Client: The target is fluoroacetyl-CoA thioesterase from Actinomycetes, and the binder is an antibody Fv.

Target sequence: MKVQPGLSAEFRVEVGATDTAVAVGSGDVAVLATPRVVALAEHATVLALRGRLSSAQTSVGIEVSVRHRRPSPPGTVLTVAARLAEVDGPRLAFRVVVHDGDLPVADGTIRRTIVDRASFLARAGER

Starting design: VH: EVQLVQSGAEVKKPGESLKISCKGSGYKLSASHIGWVRQMPGKGLEWMGMINIAFGIEYYSEKFKVQVTISADKSISTAYLQWSSLKASDTAMYYCARSDGRKHFAFDYWGQGTLVTVSS VL: DIVMTQTPLSLSVTPGQPASISCRSSQSVVGYNGYTGLHWYLQKPGQSPQLLIYEASNRFSGVPDRFSGSGSGTDFTLKISRVEAEDVGVYYCMQSLYGHSTFGQGTKVEIK

This is the structural model for those sequences.
């Protein structure tokens, strides 16, 4: 299996009470928090790579640029999608979108890098 | 009312190219997904792939990934299924169907089908 | 690909009697945040398929209430409480996890 541009995934999610800005501490209103949008979009990038890495490999997020365009109250059903747009060695750039039906909710770019799992974890433990 | 109207039946020879169409009306095509489903004579349904038209993402079954191309033209509300070189084993009924993420990609509306016959 | 297995593959039912069709997936079809990507379709003789049940248990618009779906994880059931002549056809389950889908083999339902 090969990591190449065009890899994609999408999933459905319903906004819950624990996903709101007030619940996560990123604001004082009960609508979908922007940090949760980022987490959802990043999850789509993980799903897009499902089955494409060896057991010795993983990927880690290294940059997020996401514009959150529309508020989503609890009960809103969203579709979250990612597409691998660029591959430069181990560095990956994904296009991400979040929609409420035909309404854009968020979009942007998420960058990940492929790493050796054991080496990465060993370095994370170093001082 | 939501309708999907497919192009008419095709009789082709092995090696020929073919592009069949699925035109949607009664909804915003740009906000939906169109899937393609094959049914060989006397057989069950096979999911071939799907296009997320809003984002321009194509998903393919591994079986069909190198055999066909799925595309769409938003300006005329039309999705396409295309072969560069048909084989006799491509003889089948081909359905297009709409899905949306709110029903977790269930195919809620279906076209009438396009019968493709490939024979010498 | 996730393999979907239906049982039985053929079912002959006396009119007015119940019918039950099983669908089993090779792995969970419950996605991120708990939504179930499992749907049921009917293809009547000579027709295009039509949606009956989406997300395991939700009846699609216009589908009679004698149709019901249940199940979770890898095991799902479609039930018809009283089979009518118009219910004849082939029933398919389909998983739709993360943008890729797979149909079951189909279950042919006939009136005896």
């Amino acid at each position: 299996m090969k990591v190449q541009p065009g890899l994609s995934a999408e999933f459905r999610v319903e906004v819950g009470a624990t996903d709101t800005a007030v619940a996560v501490g990123s604001g004082d209103v009960a609508v979908l928090a922007t940090p949760r949008v980022v987490a959802l979009a990043e999850h789509a990038t993980v799903l897009a790579l499902r089955g494409r890495l060896s057991s010795a490999q993983t990927s880690v997020g290294i940059e997020v640029s996401v514009r959150h365009r529309r508020p989503s109250p609890p009960g809103t059903v969203l579709t979250v999608a990612a597409r691998l747009a660029e591959v430069d060695g181990p560095r990956l750039a994904f296009r991400v979108v979040v929609h409420d039906g035909d309404l854009p909710v968020a979009d942007g770019t998420i960058r990940r890098t492929i790493v050796d799992r054991a080496s990465f974890l060993a370095r994370a433990g170093e001082r | 009312e939501v309708q999907l109207v497919q192009s008419g039946a095709e009789v082709k020879k092995p090696g020929e190219s073919l592009k069949i169409s699925c035109k949607g009306s009664g909804y915003k095509l740009s906000a939906s997904h169109i899937g393609w489903v094959r049914q060989m004579p006397g057989k069950g349904l096979e999911w071939m792939g799907m296009i997320n038209i809003a984002f321009g993402i194509e998903y393919y079954s591994e079986k069909f990934k190198v055999q066909v191309t799925i595309s769409a033209d938003k300006s005329i509300s039309t999705a396409y299924l295309q072969w560069s070189s048909l084989k006799a084993s491509d003889t089948a009924m081909y359905y297009c169907a709409r899905s949306d993420g709110r029903k977790h990609f269930a195919f809620d509306y279906w076209g009438q089908g396009t019968l493709v016959t490939v024979s010498s | 690909d996730i393999v979907m297995t239906q049982t039985p593959l053929s079912l002959s039912v006396t009119p007015g009697q119940p019918a039950s069709i099983s669908c089993r997936s090779s792995q969970s079809v419950v996605g991120y945040n708990g939504y179930t990507g499992l749907h049921w379709y009917l293809q009547k003789p000579g027709q295009s398929p039509q949606l009956l049940i989406y997300e395991a248990s939700n009846r699609f618009s216009g589908v009679p209430d004698r149709f019901s779906g249940s199940g979770s994880g890898t095991d799902f059931t479609l039930k018809i409480s009283r089979v009518e002549a118009e219910d004849v056809g082939v029933y398919y389950c389909m998983q739709s996890l993360y943008g890729h889908s797979t149909f079951g083999q189909g279950t042919k339902v006939e009136i005896k």

How does this design sit on the target?

Consultant: Every structure and binding verdict here comes from computation, with no experiment behind it. Binder residues are marked HC or LC for heavy or light chain, unmarked residues are the target's, and numbering is sequential along each chain.

The Fv lies across the target strand running from S8 to E14. HC H33, HC N52 and HC Y59 hydrogen bond to E10, while LC Y98 pairs with it backbone to backbone. LC E55 forms a salt bridge with R12. On one flank, LC Y32 reaches a helix at L40 and H43. On the other, HC K28 and HC A31 meet the loop residue D102.

Client: In CDR-L1, LC Y35 rests against R12 and V13 and hydrogen bonds to E14. What does LC Y35W do?

Consultant: It is predicted to be neutral. The tryptophan only grazes R12 and gives up the other contacts, which suggests that they contribute little here. The tyrosine stays.

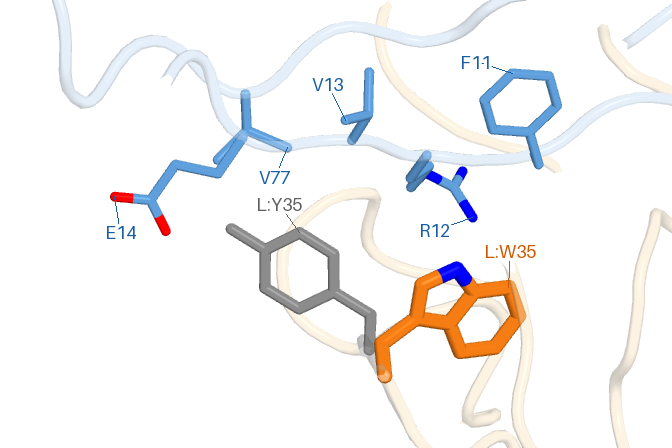
LC Y35W near target R12, V13 and E14, with the old side chain gray, the new one orange and target residues blue. Here and below, any dashes link polar atoms that lie close in one sampled model; the text follows the consensus of the predictions, so the two can differ.

Client: HC I57 in CDR-H2 leans on R83. What about HC I57V?

Consultant: Predicted affinity is about the same. Valine is also branched and still reaches R83, so isoleucine's extra carbon seems dispensable. The change is not kept.

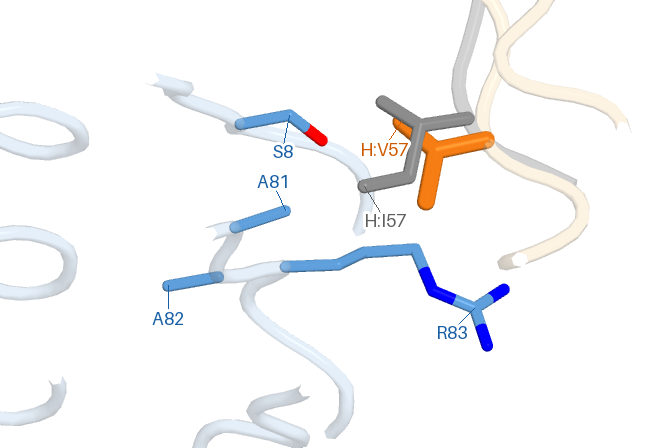
HC I57V with target S8, A81 and R83.

Client: In the same loop, HC F55 lies against V97. How does HC F55R fare?

Consultant: It is predicted to destabilize the complex severely and is dropped. No reliable binding pose emerges, so there are no new contacts to read. Possibly a long, positive side chain is unwelcome beside hydrophobic V97, with R83 and R95 nearby.

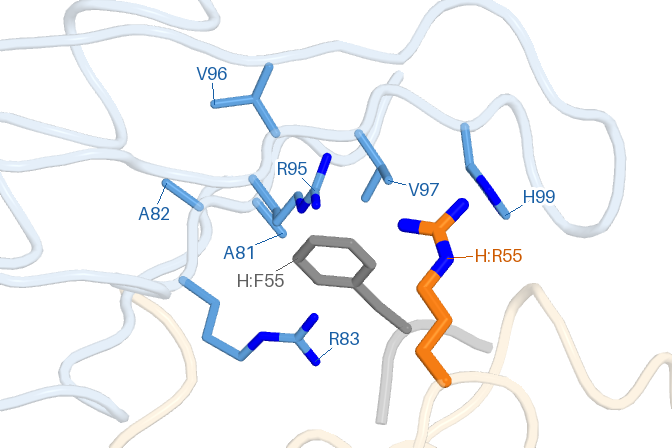
HC F55R laid onto the earlier design's pose, with target R83, R95, V97 and H99.

Client: And HC F55L, at that same contact with V97?

Consultant: This variant is expected to bind about as well as the start, which remains the best design so far. Leucine touches V97 and H99, and HC K28 settles against D102, while HC I57 loses R83. The position apparently does not need an aromatic ring.

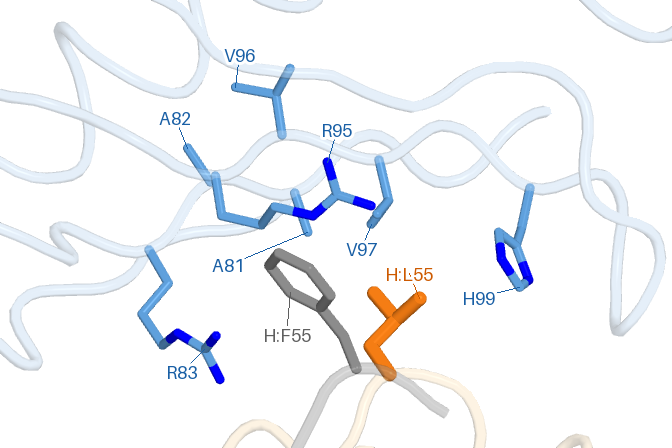
HC F55L with target R83, V97 and H99.

Client: HC G101 in CDR-H3 only brushes R12 and T79. What happens with HC G101T?

Consultant: Predicted affinity holds steady. The threonine makes a backbone hydrogen bond to R12, so there seems to be room for a side chain, but the bond brings no evident advantage. Glycine stays.

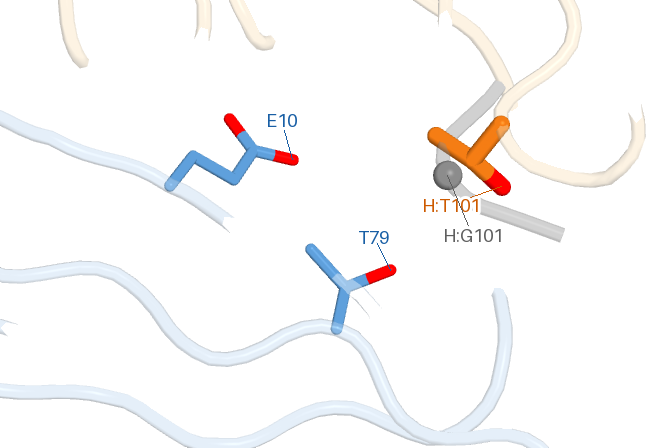
HC G101T with target E10 and T79.

Client: Another glycine, HC G56 in CDR-H2, has a glancing contact with R83. What of HC G56H?

Consultant: It is predicted to be neutral and is set aside. Histidine hardly engages R83 either, probably because this position sits at the rim of the interface.

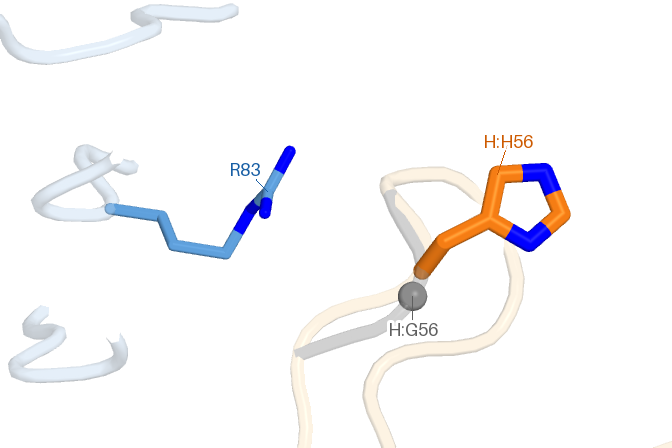
HC G56H beside target R83.

Client: Back at HC I57, which rests on R83, what does HC I57P do?

Consultant: That variant is expected to be a far weaker binder, and it is discarded. It cannot be placed on the target with confidence. Since valine is tolerated, the likely trouble is the backbone: proline restricts its angles and removes its amide hydrogen, which could distort CDR-H2.

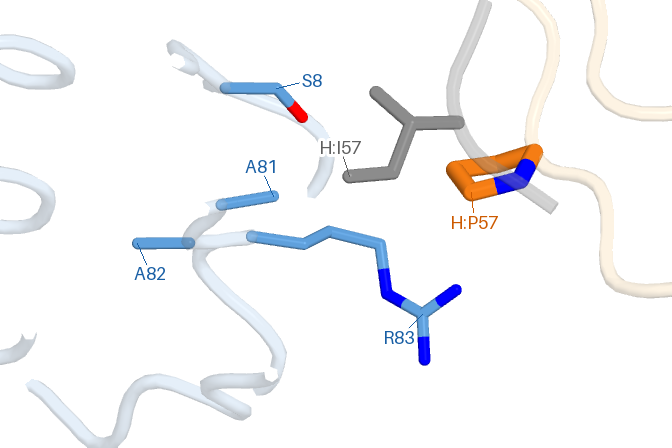
HC I57P laid onto the earlier design's pose, with target S8, A81 and R83.

Client: HC H33 in CDR-H1 presses against E10 and hydrogen bonds to it. How about HC H33Y?

Consultant: Predicted affinity decreases sharply, so histidine stays. The variant has no dependable pose. Tyrosine can also donate a hydrogen bond, but it is longer and may not fit among the side chains gathered around E10.

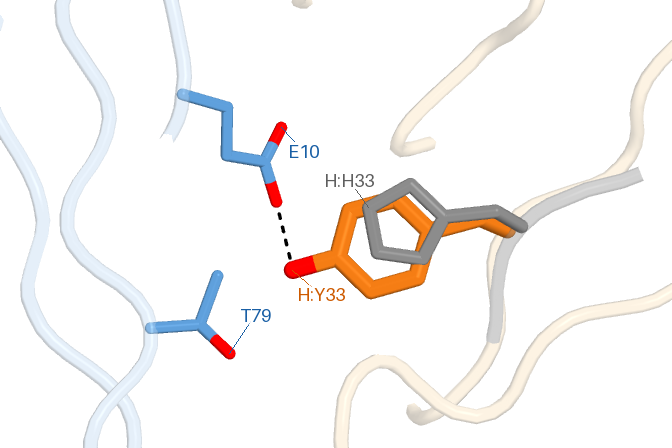
HC H33Y with target E10 and T79.

Client: LC N33 in CDR-L1 just skims V13. What does LC N33Q give?

Consultant: It is predicted to stabilize the complex, making this the best design so far. Glutamine lies against V13 and E14 and hydrogen bonds to the E14 backbone. Its extra methylene plausibly brings the amide within reach of the strand. Elsewhere, HC F55 gains a backbone hydrogen bond to R95.

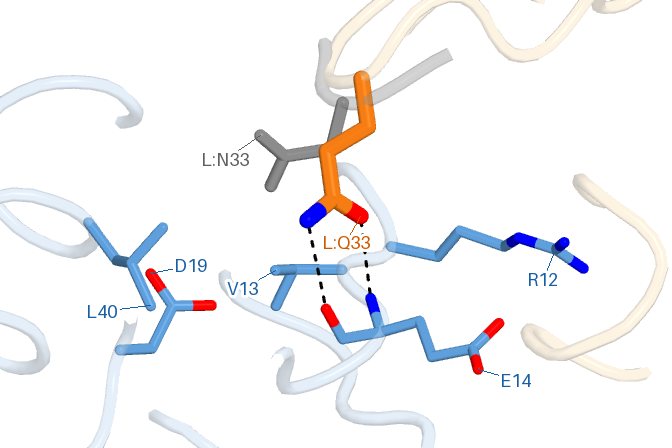
LC N33Q with target R12, V13 and E14.

Client: With LC N33Q carried forward, its neighbor LC Y32 contacts F11, V13, L40 and H43. What about LC Y32V?

Consultant: Predicted affinity is essentially unchanged, and the change is not adopted. Valine keeps F11 and V13 but no longer reaches L40 or H43. Hydrophobic contact with the strand may be the part that matters.

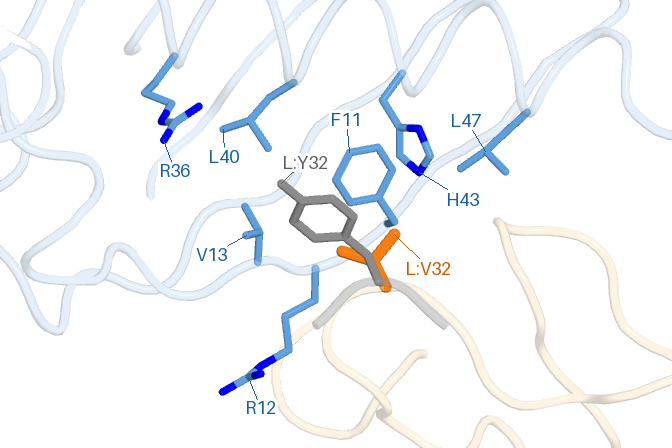
LC Y32V with target F11, V13, L40 and H43.

Client: And LC Y32F, against that same patch of strand and helix?

Consultant: It is predicted to be neutral too. Phenylalanine preserves the tyrosine's contacts, and HC G101 picks up a backbone hydrogen bond to R12. The hydroxyl looks unnecessary, though the best design so far retains it.

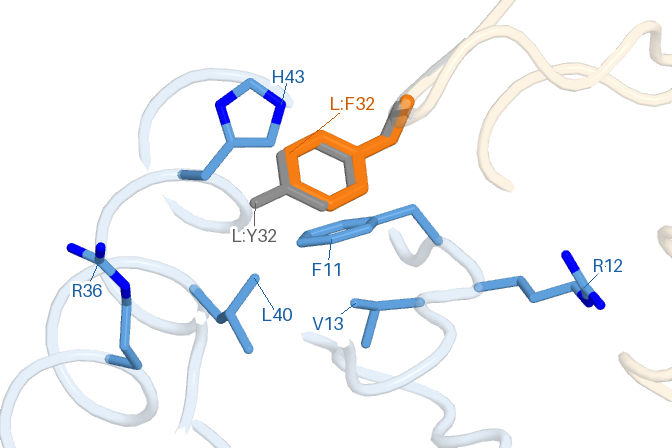
LC Y32F with target F11, V13, L40 and H43.

Client: LC G37, also in CDR-L1, has no consistent contact with the target. What does LC G37E do?

Consultant: Predicted affinity increases, and the change joins LC N33Q in the best design so far. The glutamate has no consistent contact either, so its own contacts do not explain the result. Elsewhere, HC K103 gains a backbone hydrogen bond to R12, HC R102 meets target G101 and HC F55 meets V98, while HC F105 leaves E10. The effect may be indirect, through a shift in CDR-H3.

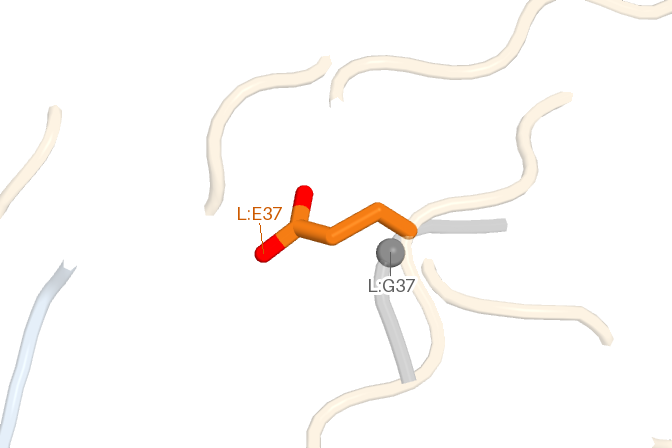
LC G37E, with no target residue close enough to be drawn.

Client: LC Y32 still sits against F11, V13, L40 and H43. How does LC Y32K fare?

Consultant: It is predicted to be deleterious and is not kept. Lysine holds only H43. LC Q33 loses its bond to the E14 backbone and HC I57 loses R83, although HC F105 and LC Q33 now touch F11, and HC R102 touches D100. Tyrosine, phenylalanine and valine all cover F11 and V13, so a charged side chain probably suits that greasy patch poorly.

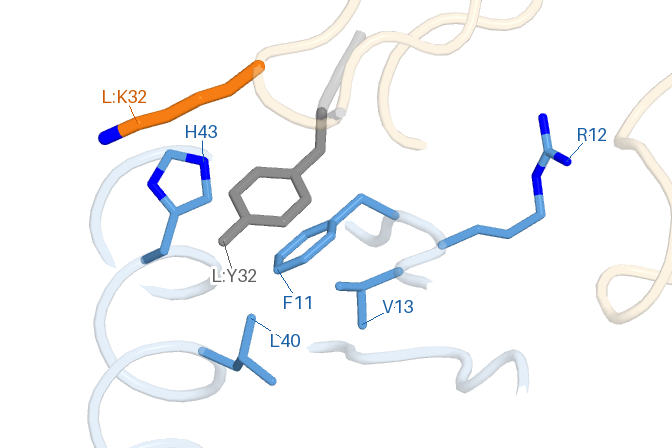
LC Y32K with target F11, V13, L40 and H43.

Client: In the best design so far, HC F55 contacts T79, A81, V97, V98 and H99. What happens with HC F55S?

Consultant: The variant is expected to be a stronger binder, and the change is carried forward. Serine scarcely reaches V97 and H99, and HC I57 loses R83. However, HC A54 now rests on H99, HC S30 meets D102, and LC E37 forms a salt bridge with R12. A small residue may let the Fv seat more closely, which would fit leucine being neutral and the long, charged arginine faring so poorly.

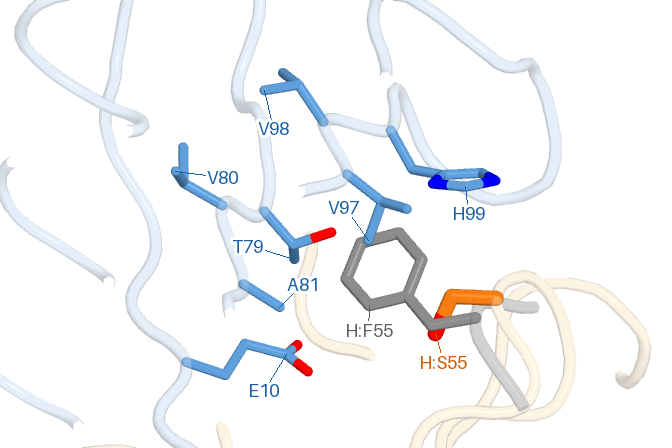
HC F55S with target T79, A81, V97, V98 and H99.

Client: LC H100 in CDR-L3 lightly touches S8 and R50. What about LC H100Y?

Consultant: Predicted affinity stays about level, so histidine remains. Tyrosine lies against S8 and hydrogen bonds to its backbone, but HC E58 loses its own backbone bond to S8. One interaction may simply replace the other.

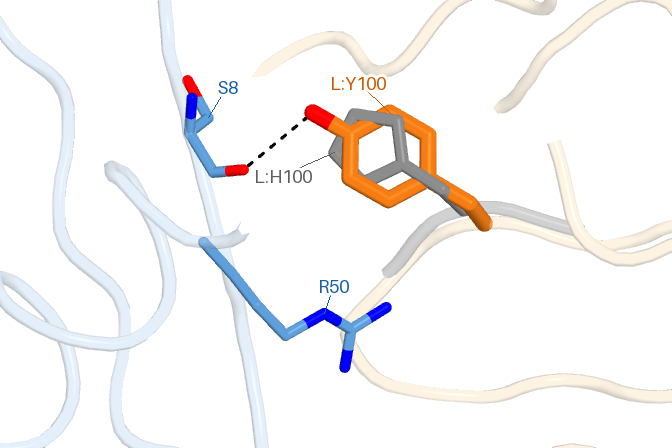
LC H100Y with target S8 and R50.

Client: Which design comes out best overall?

Consultant: The one carrying LC N33Q + LC G37E + HC F55S. It is expected to be a far stronger binder than the start, and its interface is predicted with confidence.

Final design: VH: EVQLVQSGAEVKKPGESLKISCKGSGYKLSASHIGWVRQMPGKGLEWMGMINIASGIEYYSEKFKVQVTISADKSISTAYLQWSSLKASDTAMYYCARSDGRKHFAFDYWGQGTLVTVSS VL: DIVMTQTPLSLSVTPGQPASISCRSSQSVVGYQGYTELHWYLQKPGQSPQLLIYEASNRFSGVPDRFSGSGSGTDFTLKISRVEAEDVGVYYCMQSLYGHSTFGQGTKVEIK

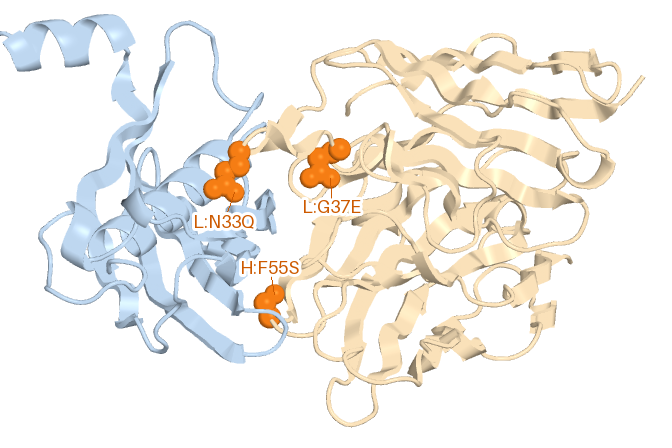
The whole final complex, with the target pale blue, the binder pale orange and the side chains that differ from the start as orange spheres.

Client: So what does this target want from a binder?

Consultant: The predictions favor a grip along the strand from S8 to E14. E10 takes hydrogen bonds from HC H33, HC N52, HC Y59 and the backbone of LC Y98. R12 is met by the acidic LC E37 and LC E55 and by a backbone bond from HC K103. Glutamine at LC 33 has the length to reach the E14 backbone, and LC 32 favors a hydrophobic side chain, aromatic or not, over F11 and V13. On the other flank, a small serine at HC 55 is preferred, with HC S30, HC A31 and HC A54 lying against the stretch from H99 to D102.

They disfavor arginine at HC 55, lysine at LC 32, proline at HC 57 and tyrosine at HC 33. Larger side chains at HC 56, HC 101, LC 35 and LC 100 bring no predicted gain, so a new contact is best judged by what happens across the rest of the interface.